Interviewer: How does a binder grip a helical surface where hydrophobic side chains lie among histidines, acids and lysines? That is the problem posed by a CARD domain-containing protein from Candidatus Levybacteria.

The target sequence is: MLKHFYSYIVETESIEIELANLDLSEKEKEHLLRLVDSNINHSVVDTILSELCEEDKKEFLKHIKNKNQEKSWKMLYSKIQNAEEKIKKAAEDVKKEILEDIRALKKAK

The starting nanobody is: QVQLQESGGGLVQPGGSLRLSCSASGSGLTFQSMGWYRQALGKQRELVANIFYGGKTNYIDSVKGRFTISRDNAKNMVYLQMNSLKPEDTAVYFCNALAISEIDPFDIDEYWGQGTQVTVSS

Predicted starting complex, target first:
């Protein structure tokens, strides 16, 4: 998957394993993993932007665009209480929903 | 490349209602957040409401309970239902969106509409 500034605190291996157990083409697996990455990223970005004032939002977007992981985390630690825990929860909530959906597809088979 | 088109502004009496709409277009983009800002004559532009991709909403205090923001992710539309309008709500209302490339999540930018006038007067 893509390497986001938060990737080192969010594991996606569990989703990759569950997808590998489905009878999918490599093209279908790649597509689904891109959707997983996108959904996690939307949830994480929503969480961050909801905690930042307008000026901080602009600066944070600049750090994302420059792919500056160090400045991203430095800002988040200073501006958001429990930033790492909130980001991890935002990602885990999406992972839980995705895993439930995958498991439901397996039962319907 | 992103185009935001507002509609629904106009003249209304105090206590009346208006519904603003904004259509966002752009190939290969996801609209992370969409929302409304307003600027009254001689004042700075201020946030009114925004709604995130996941549906979480945010409002300024002066409009809570009177305004409702919603979005249609499939059509990339955002709406602002404005009820119990007051003269102090008179302003140009601007649609705002954050767009992320579907291919490159680091390609994220803010976009603005041209604005629509809302006037509340008798």
């Amino acid at each position: 998957m893509l390497k986001h500034f938060y990737s080192y605190i969010v594991e996606t291996e569990s989703i990759e394993i569950e997808l590998a157990n489905l009878d999918l083409s490599e093209k279908e697996k790649e597509h689904l993993l891109r959707l997983v990455d996108s959904n996690i990223n939307h949830s994480v970005v929503d969480t961050i932007l909801s905690e930042l004032c307008e000026e901080d939002k602009k600066e944070f977007l600049k750090h994302i665009k420059n792919k500056n992981q160090e400045k991203s985390w430095k800002m988040l630690y200073s501006k958001i209480q429990n930033a790492e825990e909130k980001i991890k929860k935002a990602a885990e909530d999406v992972k839980k929903e995705i895993l439930e959906d995958i498991r439901a597809l397996k039962k319907a088979k | 490349q992103v185009q935001l088109q507002e509609s629904g502004g106009g003249l209304v009496q105090p206590g009346g209602s208006l519904r603003l709409s904004c259509s966002a277009s752009g190939s290969g983009l996801t609209f992370q957040s969409m929302g409304w800002y307003r600027q009254a004559l001689g004042k700075q532009r201020e946030l009114v409401a925004n709604i995130f991709y996941g549906g979480k909403t945010n409002y300024i205090d002066s409009v809570k309970g009177r305004f409702t923001i919603s979005r249609d992710n499939a059509k990339n539309m955002v709406y602002l239902q404005m009820n119990s309008l007051k003269p102090e709500d008179t302003a140009v209302y601007f649609c705002n969106a954050l767009a992320i490339s579907e291919i490159d999540p680091f390609d994220i930018d803010e976009y603005w509409g041209q604005g629509t006038q809302v006037t509340v007067s008798s």

Designer: It has to cover the greasy patches while giving buried polar groups a partner. Every structure and binding outcome here is computed, and nothing is measured. Numbering runs sequentially along each chain, without an antibody scheme.

The binder's CDR1 and CDR2 loops meet the target helix around His42 and Asp46. CDR3 reaches the target's Leu61, Ile64 and Lys65, and its N-terminal loop.

Interviewer: The starting design is our first reference. Suppose we change tyrosine 53 to lysine, in CDR2, where the ring rests on target His42. What happens to binding?

Designer: Predicted binding decreases. The variant has no reliable placement on the target, so its contacts are unknown. A flexible, charged chain may be a poor substitute for a flat ring against histidine.

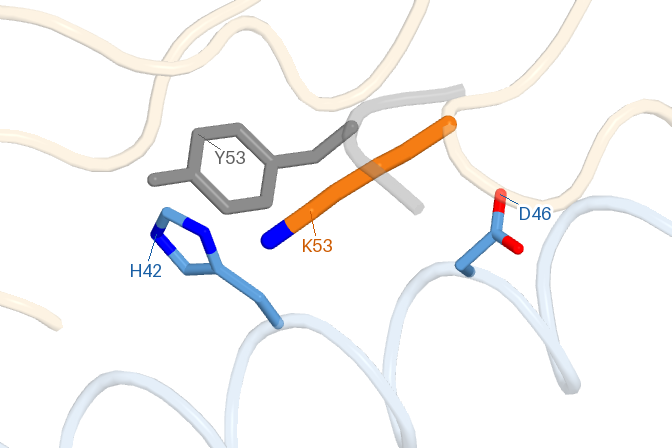
Binder tyrosine 53 to lysine, with the old side chain gray, the new one orange, and target His42 and Asp46 blue. The close-ups each come from a single predicted structure, whose polar contacts are dashed; a bond that most other predictions lack is treated as absent in the text.

Interviewer: In CDR3, Leu98 touches target Leu61, and Phe106 touches target Ile64 and Lys67. Predict the consequence of leucine 98 to glutamine together with phenylalanine 106 to leucine.

Designer: Probably much weaker engagement, with no trustworthy model of the new contacts. Adding polarity and removing a ring could both erode hydrophobic packing, but this round cannot separate them.

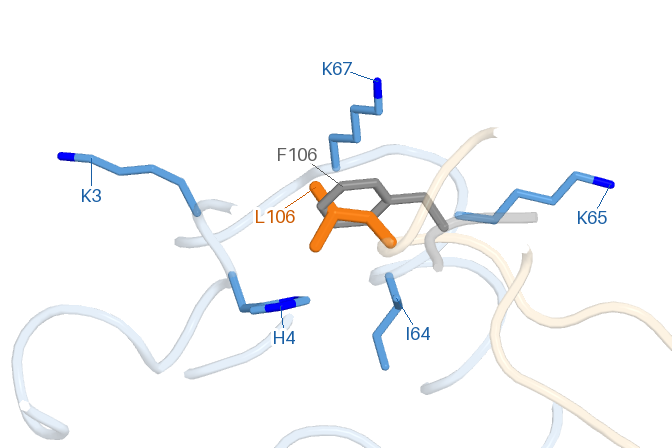
Binder phenylalanine 106 to leucine, near target His4, Ile64 and Lys67.

Interviewer: Gln32 in CDR1 hydrogen-bonds to target Asp46 and to both backbone and side chain of His42, while lying against His42 and Val45. Does glutamine 32 to valine improve binding?

Designer: No, it is predicted to make binding worse. The pose is uncertain, but valine's short hydrocarbon side chain cannot make those hydrogen bonds, which is the likely cost.

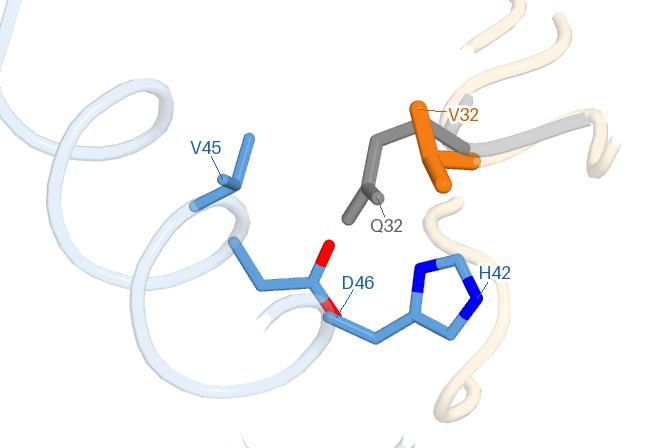
Binder glutamine 32 to valine, overlaid on the reference pose beside target His42, Val45 and Asp46.

Interviewer: Back to the binder's ring on target Ile64 and Lys67. How does phenylalanine 106 to methionine compare with the reference in affinity?

Designer: It falls short in the prediction, and its contacts are unresolved. Methionine is hydrophobic too, so the ring's breadth and rigidity may matter.

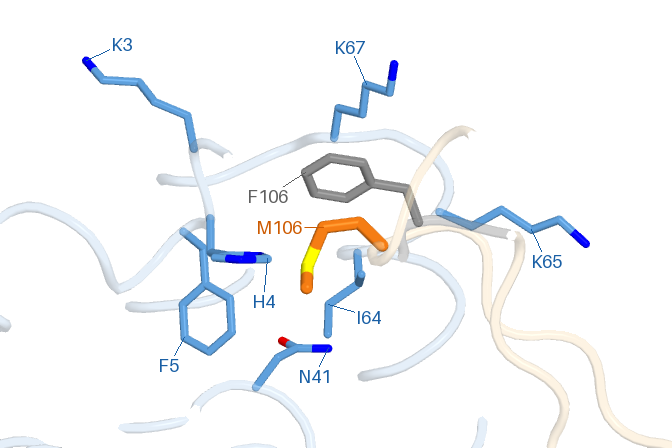
Binder phenylalanine 106 to methionine, near target His4, Phe5, Ile64 and Lys67.

Interviewer: Suppose we change glutamine 32 to lysine, replacing the amide that bonds to target His42 and Asp46. What happens?

Designer: Computed binding drops sharply, and no dependable pose emerges. Lysine could in principle pair with the aspartate, but it only donates hydrogen bonds, whereas an amide also accepts them. That versatility may be needed here.

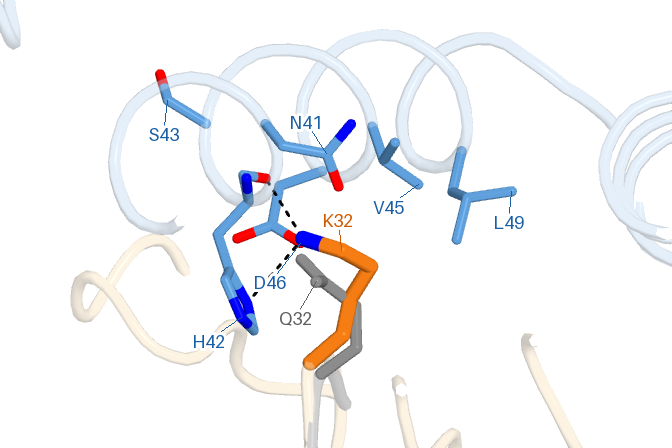
Binder glutamine 32 to lysine, near target His42, Val45 and Asp46.

Interviewer: Pro105 in CDR3 sits against target Leu2 and His4. What do you predict for proline 105 to isoleucine?

Designer: Probably weaker engagement. Where isoleucine would sit is unclear. Proline restricts the backbone, so losing it may loosen the loop.

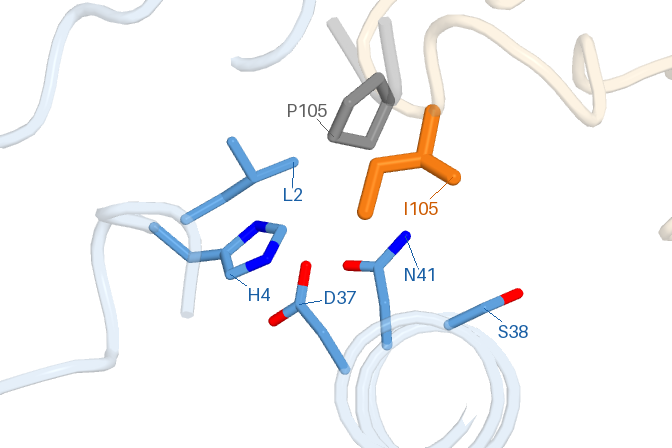
Binder proline 105 to isoleucine, near target Leu2, His4 and Asn41.

Interviewer: This round combines glutamine 32 to lysine, at the bonds to target His42 and Asp46, with isoleucine 108 to lysine, where CDR3 touches target Leu61. Does that improve binding?

Designer: No, predicted binding is far worse, with no credible placement. A charge against leucine is plausibly unfavorable, but the edit at 32 is already very damaging alone, so the effect at 108 is unknown.

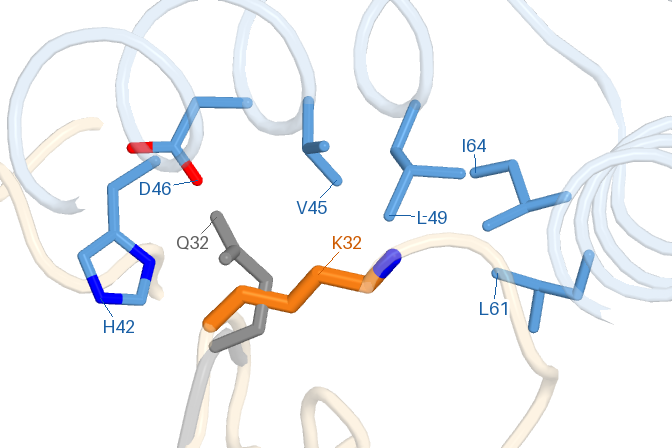
Binder glutamine 32 to lysine, overlaid on the reference pose near target His42, Asp46 and Leu61.

Interviewer: How does tyrosine 53 to serine, which replaces the ring on target His42 with a small hydroxyl side chain, compare with the reference?

Designer: Its expected affinity is lower. No contacts can be assigned with confidence, but a hydroxyl alone apparently cannot stand in for tyrosine.

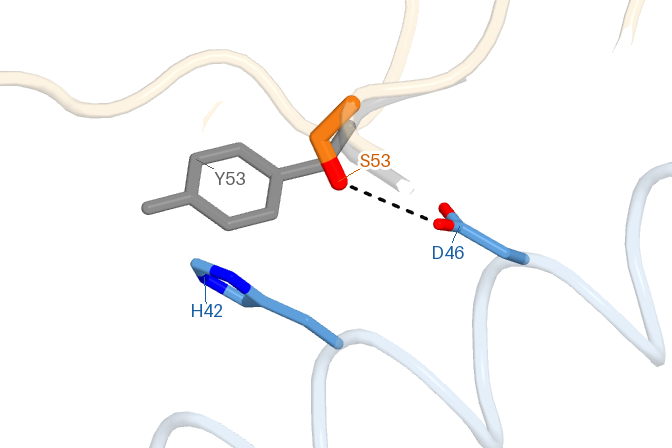
Binder tyrosine 53 to serine, beside target His42 and Asp46.

Interviewer: And at that same contact with target His42, what happens with tyrosine 53 to leucine?

Designer: Modelled binding decreases greatly, and the pose is unreliable. Hydrophobic bulk seems insufficient without the flat ring. The contacts don't explain why leucine fares worse than serine.

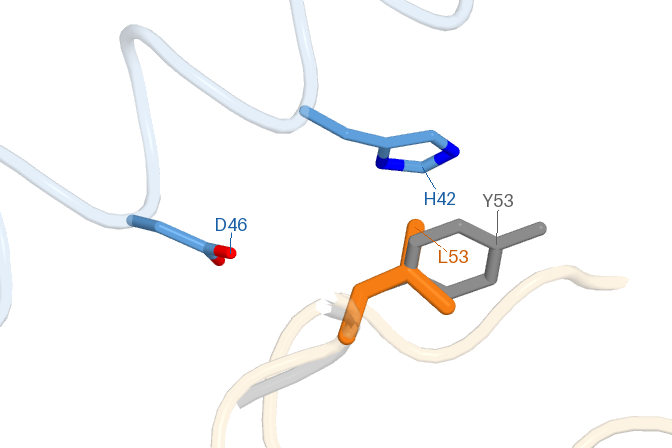
Binder tyrosine 53 to leucine, overlaid on the reference pose beside target His42 and Asp46.

Interviewer: Predict the consequence of glutamine 32 to tyrosine, where the amide nestles among target His42, Val45 and Asp46.

Designer: Probably far weaker engagement, without a settled pose. Taken with valine and lysine, this suggests the site needs both glutamine's size and its bonding pattern.

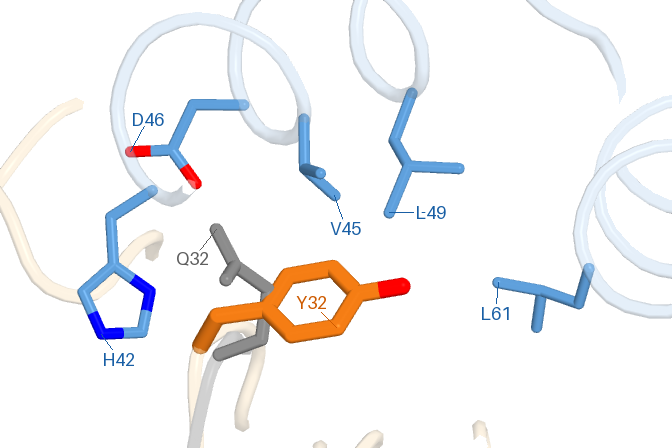
Binder glutamine 32 to tyrosine, overlaid on the reference pose near target His42, Val45 and Asp46.

Interviewer: The reference is still the starting design. Its Phe52, in CDR2, lies across target Asp46, Leu49 and Ser50. Does phenylalanine 52 to alanine improve binding?

Designer: Yes, by a large predicted margin, and this becomes the reference. Ala52 touches only target Asp46, which gains a hydrogen bond from the backbone of binder Tyr53. Binder Tyr37 loses its packing against target Glu54, and binder Lys56 its bond to target Ser50. I infer that the bulky ring keeps CDR2 from seating well, and that better seating outweighs the lost contacts.

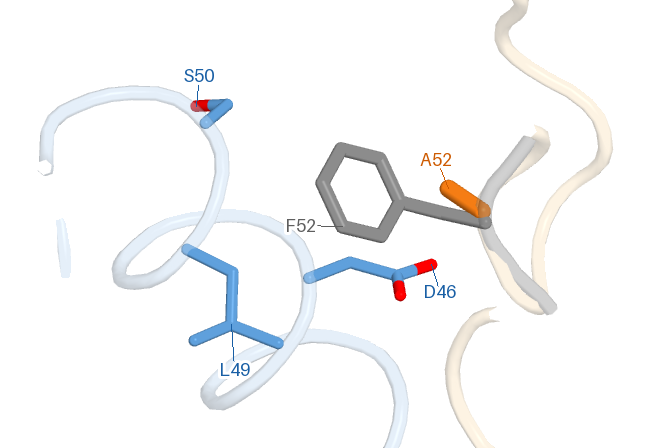
Binder phenylalanine 52 to alanine, beside target Asp46, Leu49 and Ser50.

Interviewer: With Ala52 carried forward, binder Tyr53 rests on target His42 and bonds through its backbone to Asp46. What happens with tyrosine 53 to arginine?

Designer: Predicted binding falls steeply. Arg53 trades those contacts for a salt bridge with target Asp46. Binder Leu47 and Asn50 now reach target Glu54, and binder Ile100 meets target His42. Meanwhile the binder's Gly54, Pro105 and Phe106 lose contacts with the target's Asp46, His4 and Ile64, respectively. The interface seems to shift, at a cost the salt bridge cannot repay.

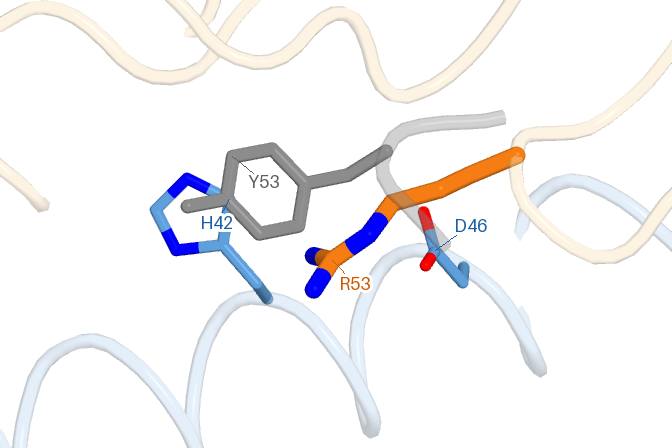
Binder tyrosine 53 to arginine, beside target His42 and Asp46.

Interviewer: What do you predict for glutamine 32 to tyrosine on this Ala52 background, again replacing the amide bonded to target His42 and Asp46?

Designer: Probably much weaker engagement here too, with no convincing pose. Trimming binder position 52 apparently does nothing to make a ring acceptable at 32.

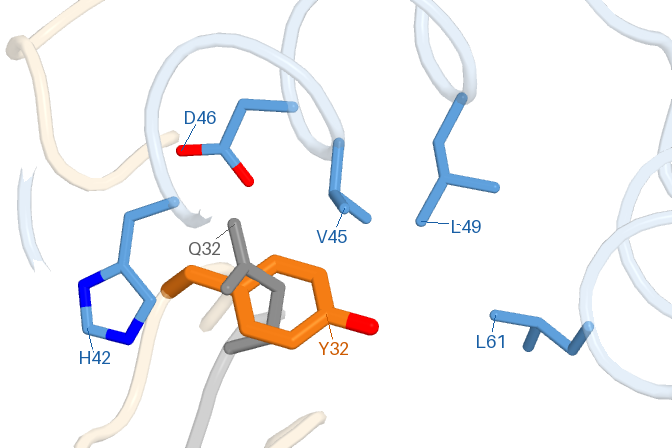
Binder glutamine 32 to tyrosine, near target His42, Val45 and Asp46.

Interviewer: Gly54 in CDR2 offers just a backbone hydrogen bond to target Asp46. Does glycine 54 to tyrosine improve binding?

Designer: Yes, in the prediction, and it joins Ala52 in the reference. Tyr54 keeps the backbone bond, lies against target His42 and Ser43, and hydrogen-bonds to the side chain and backbone of target Asn39. It probably helps by covering helix surface that glycine leaves bare.

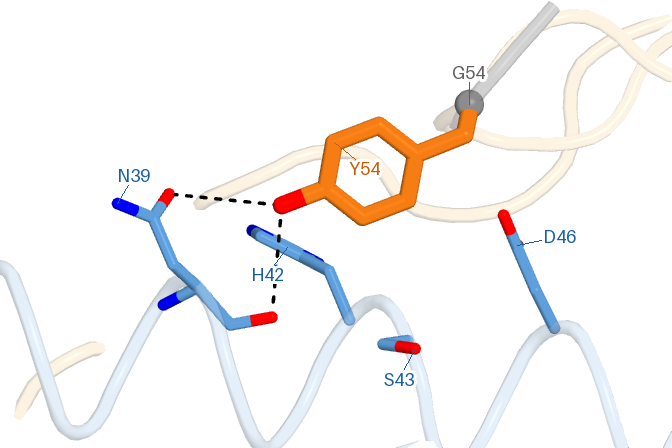
Binder glycine 54 to tyrosine, beside target Asn39, His42, Ser43 and Asp46.

Interviewer: Now both of those binder tyrosines touch target His42, with Tyr54 also reaching target Asn39 and Ser43. How does tyrosine 53 to histidine plus tyrosine 54 to alanine compare with the reference?

Designer: It falls far short in computed affinity. His53 still touches target His42, and both positions keep their backbone bonds to target Asp46, but Ala54 loses all the ring's contacts. That loss is a plausible cause, though histidine may contribute too.

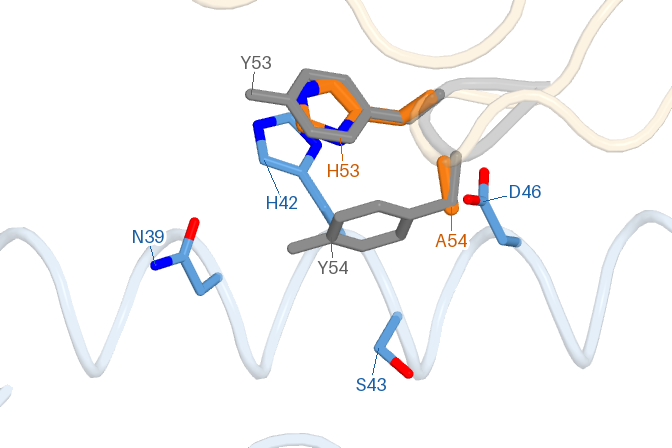
Binder tyrosine 53 to histidine and tyrosine 54 to alanine, beside target Asn39, His42, Ser43 and Asp46.

Interviewer: Suppose we pair tyrosine 54 to phenylalanine, at the ring bonded to target Asn39, with leucine 98 to isoleucine, at the contact with target Leu61. What happens?

Designer: Predicted binding increases, and both edits enter the reference. Phe54 gives up the hydrogen bonds to target Asn39 but packs against it, His42 and Ser43, keeping the backbone bond to Asp46. Binder Ile98 touches target Leu49 as well as Leu61. The hydroxyl looks dispensable, and broader packing may explain the gain, but neither edit can be credited alone.

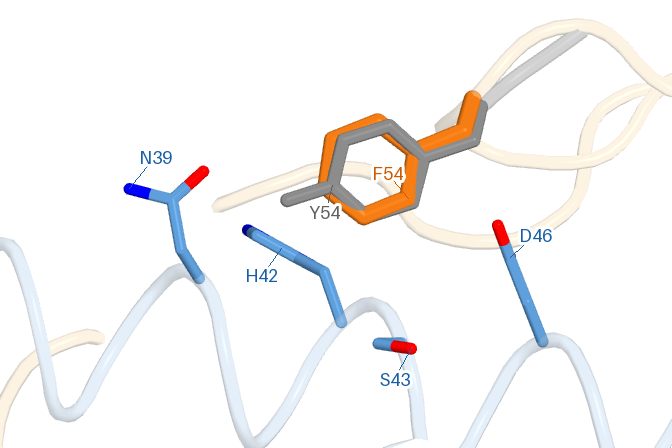
Binder tyrosine 54 to phenylalanine, beside target Asn39, His42, Ser43 and Asp46.

Interviewer: Predict the consequence of phenylalanine 54 to leucine, given that ring's spread over target Asn39, His42 and Ser43.

Designer: Probably weaker engagement, so Phe54 stays. Leu54 keeps the backbone bond to target Asp46 but packs only against Ser43, and binder Thr30 loses a hydrogen bond to target His42. A branched side chain seems to cover this surface less well than a ring.

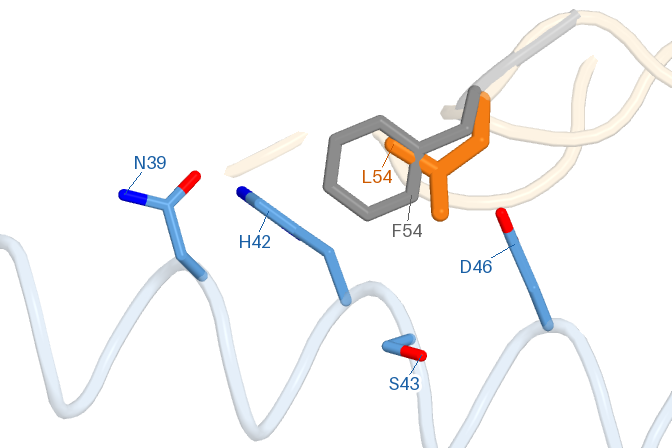
Binder phenylalanine 54 to leucine, beside target Asn39, His42, Ser43 and Asp46.

Interviewer: Which design comes out best overall?

Designer: The one carrying phenylalanine 52 to alanine, glycine 54 to phenylalanine and leucine 98 to isoleucine. It is predicted to bind far better than the start, with a confidently modelled interface.

Its sequence is: QVQLQESGGGLVQPGGSLRLSCSASGSGLTFQSMGWYRQALGKQRELVANIAYFGKTNYIDSVKGRFTISRDNAKNMVYLQMNSLKPEDTAVYFCNAIAISEIDPFDIDEYWGQGTQVTVSS

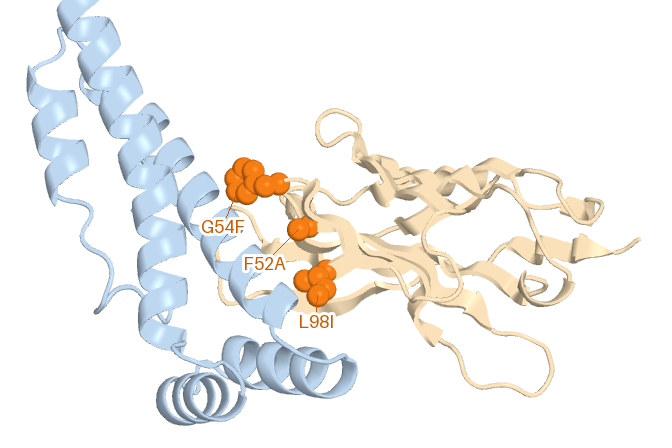
The whole final complex, with the target pale blue, the binder pale orange, and side chains that differ from the start as orange spheres.

Interviewer: So what does this target want from a binder?

Designer: The predictions favor a close fit around target His42 and Asp46. On the binder, that means glutamine's amide at 32, a small residue at 52, tyrosine at 53 and an aromatic ring at 54, with the backbone of both aromatic residues bonding to the aspartate.

In CDR3, they favor keeping Pro105 against the target's N-terminal loop, Phe106 among target His4, Phe5, Ile64 and Lys67, and hydrophobic residues at 98 and 108 over target Leu61, although neither of those positions is edited alone. Binder Asp109 pairs with target Lys65, and binder Tyr37 bonds to target Glu54, which also lies near the like charge of binder Glu110. No round tests those binder positions.

The predictions disfavor replacing the amide at 32, giving up the rings at 53, 54 or 106, and placing a positive charge at 32 or 53 simply because the target has an acid nearby.